Client: Which surface of the target does this nanobody cover? The target is a C-type lysozyme inhibitor domain-containing protein.

Target sequence: MIKLLTLILTLTTGIATAAPQQQTIPAQFRGKWDLDLESCSSRSSEGKLIISADRVEFYESEGSVRSVVAHGNSDLELSIELSGEGETWISDRYFQLSDDQKSLTDLTNGKPGFVRYRCP

Starting nanobody: QVQLQESGGGLVQAGGSLRLSCAASGSTDGIILFGWYRQAPGKEREQVAGIVKSGHTKYADSVKGRFTISRDNDTVYLQMNSLKPEDTAVYYCAAVLLTPRYRSAEIMYWGQGTQVTVSS

Backbone model:
């Protein structure tokens, strides 16, 4: 006599292996930036800078961050692996966000640097 | 390489005017922003005005309505009207270049500076 045994097996793995946390750029730095607000509508602005959580895009190069160091809410050091026109290189950048978060100063080559504005 | 040479500084009474010039020479085709900066004694160098490649201009709040930046080819001007003693500084021309293709961040070149002294 064969007895049918219905076994409901709920497999819950209580162990979530957290993926290594990738370095991400803090949200206040993210967005589209340009040298003036009227350039923000141009697809080909040479001054464009697009910052996302883990990528940076310039006019003719883009790439993934390798390291992120934030000091306070305003200062950002990045090491970026940029690529453009068949080449890849490391770009180290330093940015400083204004108190109102609408200006981003590029200090990579020292003070006083030059200012980009947040695009709408 | 870019070379920048300022001229037009001097001594002027409060309420007076001066016109600064900056001649750029060398490999100027990569310039995306010209700027005028100033440094008063004991203060950090600050941006005063900028003009992007497309011709749009930007100004520090302290000089809006009194100073006008303009560009003719590779020569940049700063017309300074209604000068005040607090405008006394060394004025520097600066140029922001797109880096040599694929290598690094935007590069800033500086002129030698020209003294502006506004007597009360």
């Amino acid at each position: 006599m064969i007895k049918l045994l219905t076994l409901i097996l709920t497999l819950t793995t209580g162990i979530a292996t957290a993926a290594p946390q990738q370095q991400t750029i803090p949200a206040q730095f993210r967005g589209k930036w340009d040298l003036d607000l009227e350039s923000c509508s141009s697809r080909s602005s040479e001054g464009k800078l697009i910052i996302s959580a883990d990528r940076v895009e310039f006019y003719e190069s883009e790439g993934s961050v390798r390291s992120v160091v934030a000091h306070g809410n305003s200062d950002l050091e990045l090491s970026i692996e940029l690529s453009g026109e068949g080449e890849t290189w490391i770009s180290d950048r330093y940015f400083q966000l204004s108190d109102d978060q609408k200006s981003l100063t590029d200090l990579t080559n020292g003070k006083p640097g030059f200012v980009r504005y947040r695009c709408p | 390489q870019v070379q920048l040479q300022e001229s037009g500084g001097g001594l002027v009474q409060a309420g007076g005017s001066l016109r600064l010039s900056c001649a750029a020479s060398g490999s100027t085709d990569g310039i995306i922003l010209f700027g005028w900066y100033r440094q008063a004694p004991g203060k950090e160098r600050e941006q005063v005005a900028g003009i992007v490649k497309s011709g749009h201009t930007k100004y520090a709040d302290s000089v809006k309505g009194r100073f006008t930046i303009s560009r003719d080819n590779d020569t940049v001007y700063l017309q300074m009207n209604s000068l005040k003693p607090e405008d006394t500084a060394v004025y520097y021309c600066a140029a922001v270049l797109l880096t040599p293709r694929y290598r690094s961040a935007e590069i800033m070149y500086w002129g030698q500076g020209t003294q502006v002294t506004v007597s009360s």

Consultant: It covers strands and loops where the target's hydrophobic L35, W89, P112 and F114 lie among charged residues such as D36, E46, R93 and R116. Numbering is sequential along each chain, with no antibody scheme. All structures and effects here come from computation rather than experiment.

Client: The binder's K58, in CDR2, hydrogen-bonds to the backbone of target L35 and V115 and rests against Y117. Is predicted binding lower or higher after K58T?

Consultant: Much higher, so this mutant becomes the current lead. Threonine gives up both hydrogen bonds and sits against target D36 and Y117. A compact polar side chain may fit here with less cost in lost flexibility than lysine.

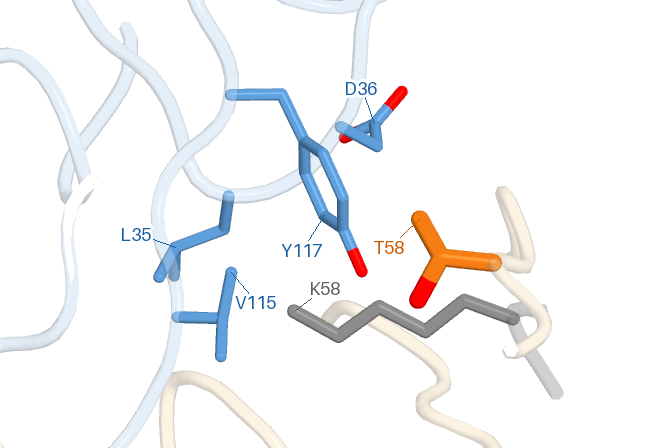
K58T, with the old side chain in gray, the new one in orange, and target L35, D36, V115 and Y117 in blue. Here and below, any dashes link polar atoms that lie close in one sampled model; the description keeps to bonds found in a majority of the models.

Client: With T58 now touching target D36 and Y117, can T58W be regarded as beneficial?

Consultant: No, it is predicted to be highly detrimental. Tryptophan contacts and hydrogen-bonds to target Y117 but loses D36. Its rigid bulk probably suits this spot poorly.

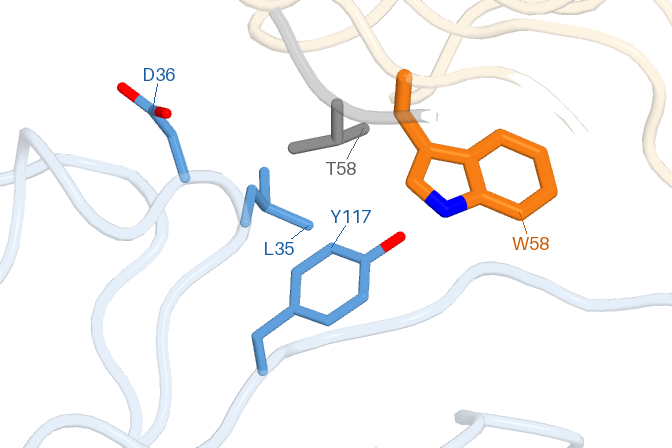
T58W beside target L35, D36 and Y117.

Client: I32, in CDR1, lies against target L35 and E46. Suppose I32H were present. Would the nanobody become a poorer binder?

Consultant: Yes, a far poorer one in the predictions. Histidine hydrogen-bonds to target E46 but leaves L35, and binder L98 loses target Y59. The polar bond apparently cannot replace the hydrophobic contact.

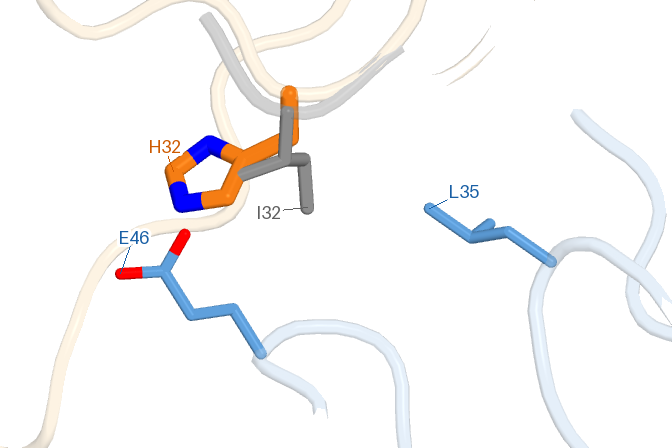
I32H beside target L35 and E46.

Client: In CDR3, V96 touches target F114, and A105 touches target R93 and T108. Is binding lower or higher after V96Y/A105E?

Consultant: It is computed to be much lower. Tyrosine still meets F114, but glutamate finds no lasting partner, and binder E106 loses its salt bridge to target R116. Either crowding or the added charge could be responsible.

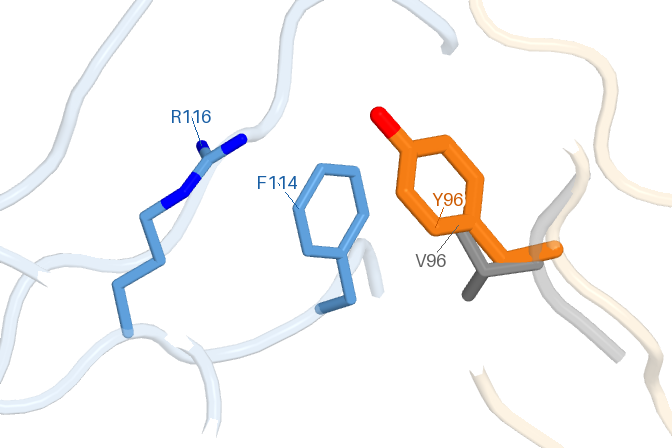
V96Y with target F114 and R116.

Client: L33, in CDR1, leans on target L35. Does L33E count as beneficial for engaging the target?

Consultant: No, it is expected to be very detrimental. Glutamate still touches L35, and binder H56 gains a hydrogen bond to target E38. Pressing a charge against leucine probably costs more than that bond returns.

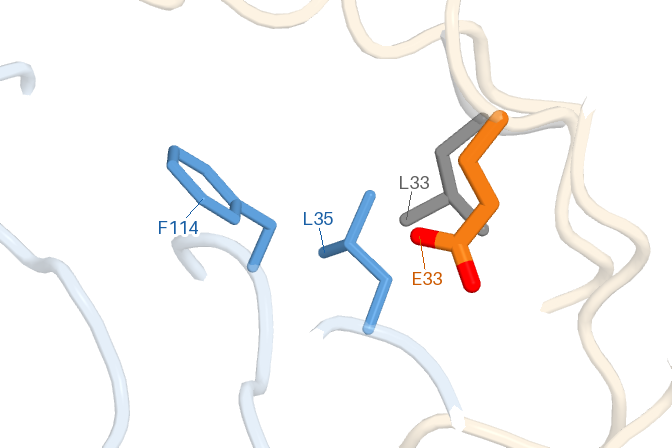
L33E with target L35 and F114.

Client: Suppose I32K/T58W were present, replacing the isoleucine on target L35 and E46 and the threonine on target D36 and Y117. Would this be a poorer binder?

Consultant: Yes, much poorer, as modelled. The nanobody shifts, with lysine touching only E46 and tryptophan lying on L35 and D36, both of which binder V52 loses. T58W is already damaging alone, so the lysine's share is unclear from this pair.

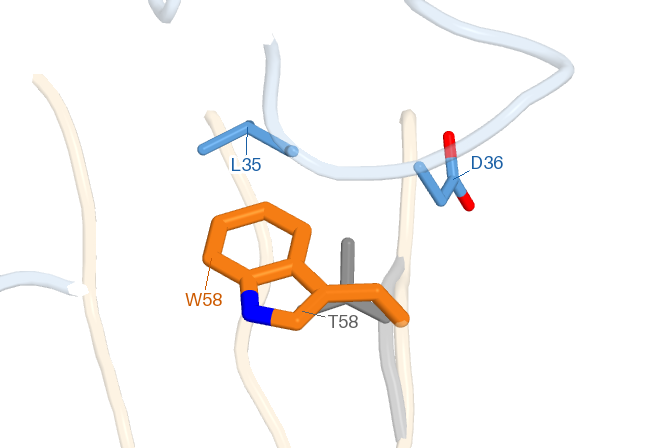
T58W near target L35 and D36, with the old binder overlaid on the new pose.

Client: In CDR3, S104 only grazes target W89 and R93, while M108 rests on target G113 and F114. Is predicted binding lower or higher after S104I/M108L?

Consultant: Higher, and both mutations join K58T in the current lead. Isoleucine reaches target F58, while leucine makes no lasting contact. Binder R103 gains a salt bridge to target E60, although binder E106 loses its bridge to target R116. Covering an aromatic ring with isoleucine is a plausible source of the gain, but neither mutation can be credited alone.

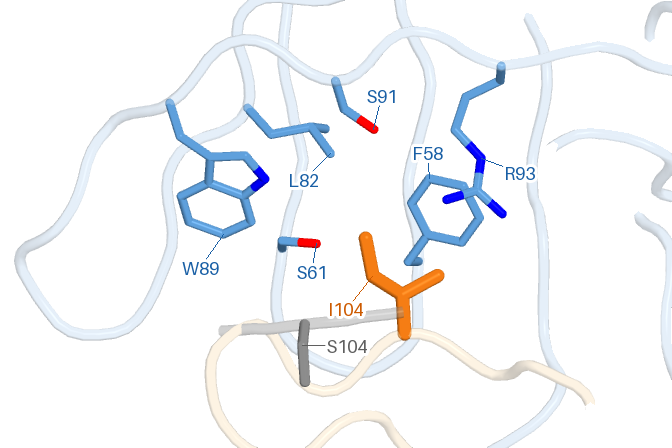
S104I among target F58, S61, L82, W89, S91 and R93, with the old binder overlaid on the new pose.

Client: Back at T58, against target D36 and Y117, can T58I be considered beneficial?

Consultant: No, the predicted effect is strongly detrimental. Isoleucine keeps both neighbors, but the binder's framework Q47 loses its contact and backbone hydrogen bond with target V115. A purely hydrophobic side chain may be ill suited beside the target's aspartate.

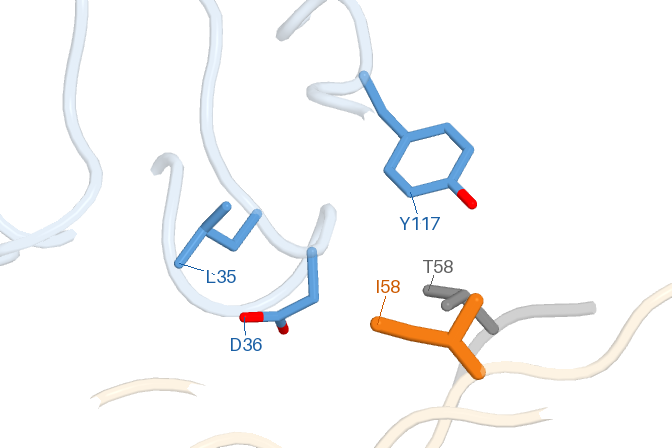
T58I beside target L35, D36 and Y117.

Client: Suppose I32P replaced the isoleucine that touches target L35 and E46. Would binding be poorer?

Consultant: Yes, far poorer, by prediction. Proline hardly reaches either residue, and binder Q47 loses target V115. Its short ring probably leaves L35 less covered and may also distort CDR1.

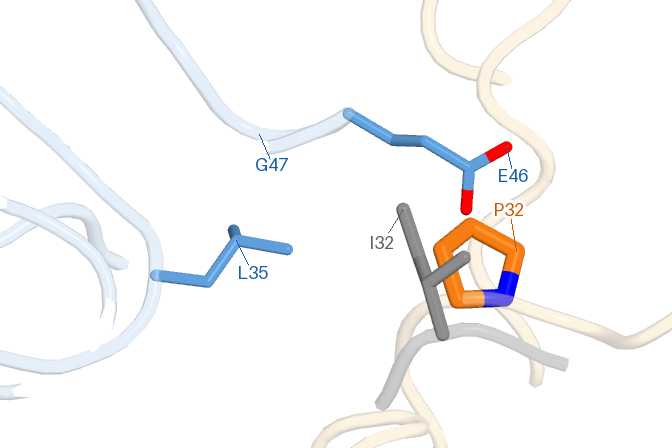
I32P with target L35, E46 and G47.

Client: T58 meets target D36 and Y117, and in the current lead A105 lies on target F114. Is binding lower or higher after T58R/A105P?

Consultant: Modelled binding is much lower. Arginine keeps Y117 and hydrogen-bonds to the backbone of target L35 and V115, while binder Q47 loses V115. Proline stays on F114 but could strain CDR3; this pair alone cannot assign the blame.

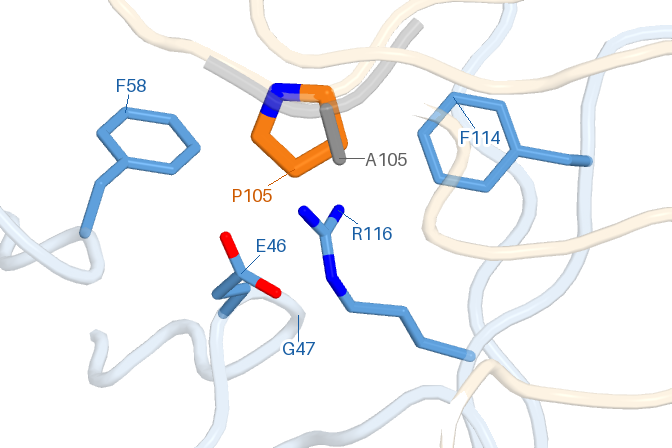
A105P with target E46, G47, F58, F114 and R116.

Client: L98, in CDR3, sits against target E46 and Y59. Can L98A be regarded as beneficial?

Consultant: No, it is computed to be highly detrimental. Alanine holds neither contact, which suggests that leucine's length is needed to reach this patch.

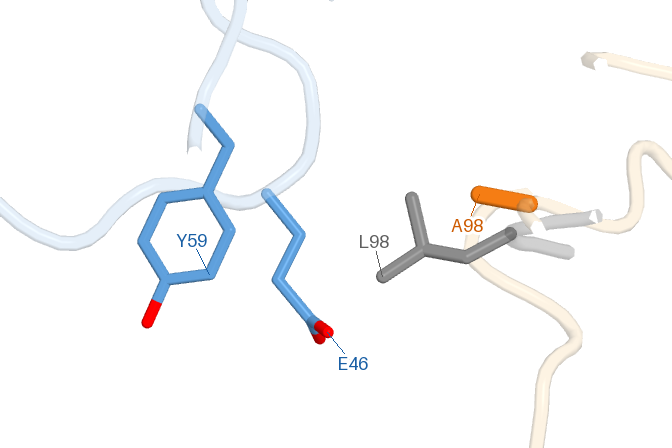
L98A beside target E46 and Y59.

Client: Suppose A105Q replaced the alanine on target F114. Would the nanobody become a poorer binder?

Consultant: Yes, a poorer one is predicted. Glutamine has no stable partner and the binder repositions. Despite some new contacts, binder R101 loses its salt bridge to target E87, and binder Y102 leaves target W89. The longer side chain may not fit the loop's previous arrangement.

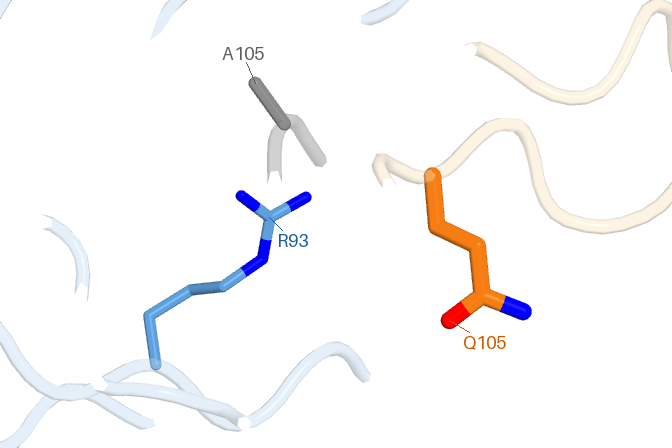
A105Q near target R93, with the old binder overlaid on the new pose.

Client: V52, in CDR2, touches target L35 and D36, while L97, in CDR3, has no regular contact with the target. Does V52T/L97H make predicted binding lower or higher?

Consultant: Much lower. Threonine keeps both neighbors and adds a hydrogen bond to D36, and histidine stays unengaged. CDR3 gains polar contacts, while framework contacts with target K111 and V115 are lost. Extra polarity beside target L35 or a reshaped CDR3 might be the cause; the contacts do not settle it.

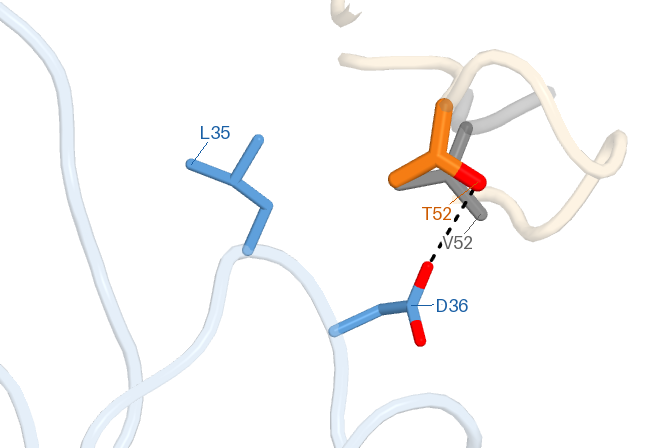
V52T beside target L35 and D36.

Client: Returning to I32, on target L35 and E46, is I32K beneficial by itself?

Consultant: No, it is expected to be very detrimental. Lysine forms a salt bridge with E46 but abandons L35, and binder K53 loses its own bridge to E46. The binder seems merely to swap bridges while giving up hydrophobic contact.

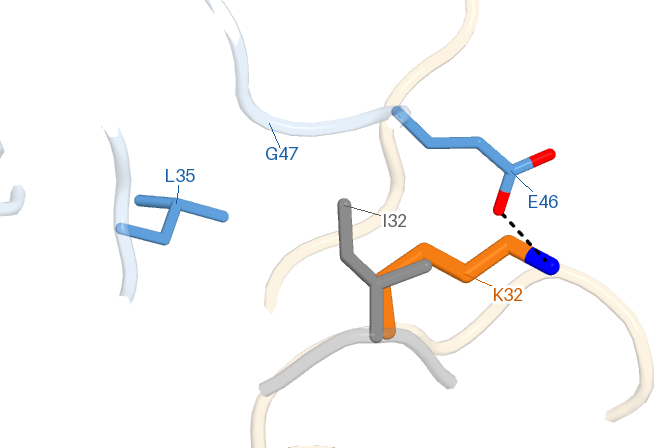
I32K with target L35, E46 and G47.

Client: V96 rests on target F114. Suppose V96P were present. Would this be a poorer binder?

Consultant: Yes, much poorer, as computed. Proline still touches F114, but the nanobody moves and its L98 loses target Y59. Valine may help set the shape of CDR3 in a way proline cannot.

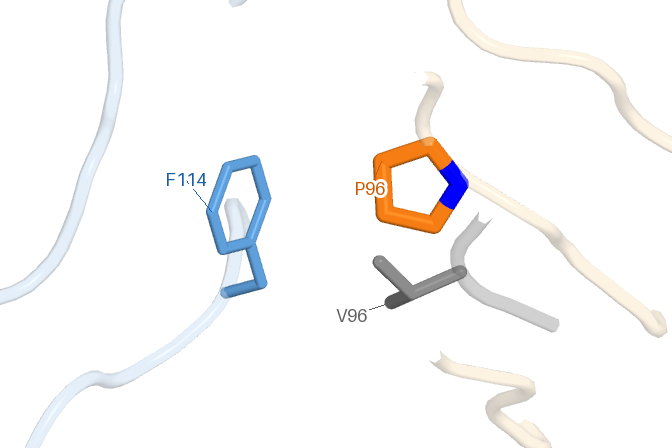
V96P beside target F114.

Client: And with T58R alone, replacing the threonine against target D36 and Y117, is binding lower or higher?

Consultant: Neither; it is predicted to be essentially the same, and the current lead keeps threonine. Arginine touches Y117 and hydrogen-bonds to the backbone of target L35 and V115, perhaps offsetting contacts lost by binder L33 and Q47. The original lysine has the same partners, so contacts do not explain its poorer showing. This result also points to A105P as the harmful mutation in T58R/A105P.

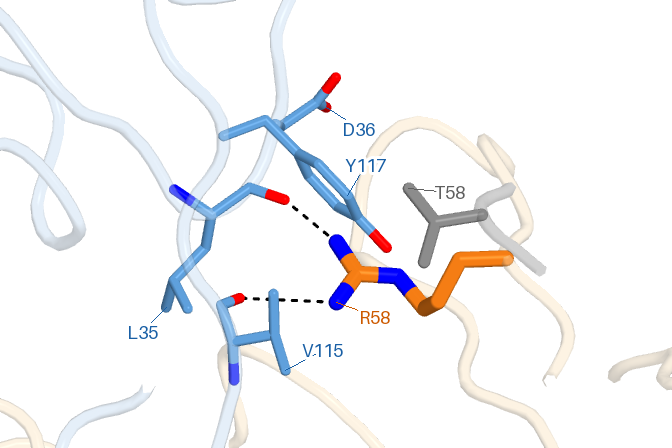
T58R with target L35, D36, V115 and Y117.

Client: Which design comes out best overall?

Consultant: The K58T/S104I/M108L mutant, which is predicted to bind far better than the starting nanobody and has a confidently modelled interface.

Its sequence: QVQLQESGGGLVQAGGSLRLSCAASGSTDGIILFGWYRQAPGKEREQVAGIVKSGHTTYADSVKGRFTISRDNDTVYLQMNSLKPEDTAVYYCAAVLLTPRYRIAEILYWGQGTQVTVSS

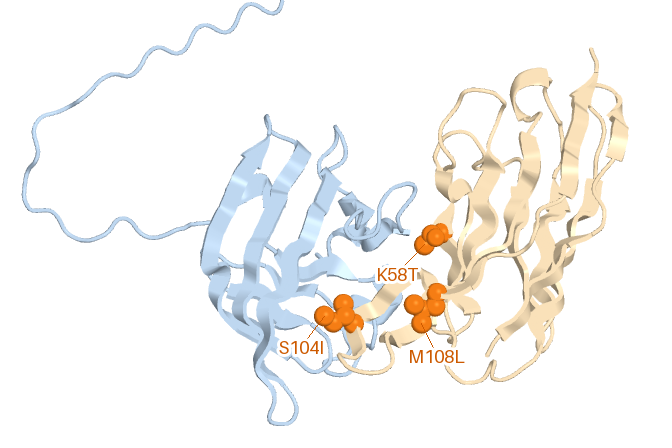
The whole final complex, with the target in pale blue, the binder in pale orange and the side chains changed by K58T/S104I/M108L as orange spheres.

Client: What does this target want from a binder?

Consultant: The predictions favor hydrophobic cover for target L35 from binder I32, L33 and V52. In CDR3, they favor V96 and a small A105 on target F114, L98 reaching target E46 and Y59, and I104 on target F58, in company with binder L108. Binder position 58 suits threonine or arginine, but not lysine, isoleucine or tryptophan.

Around these, the favored design pairs binder K53, R101, R103 and E106 with target E46, E87, E60 and R93, respectively, and lays framework Y37, R45 and W110 on target P112, though no mutation probes those binder positions directly. The predictions argue against proline at binder positions 32, 96 and probably 105, against shortening L98, and against trading hydrophobic contact with target L35 for a hydrogen bond or salt bridge.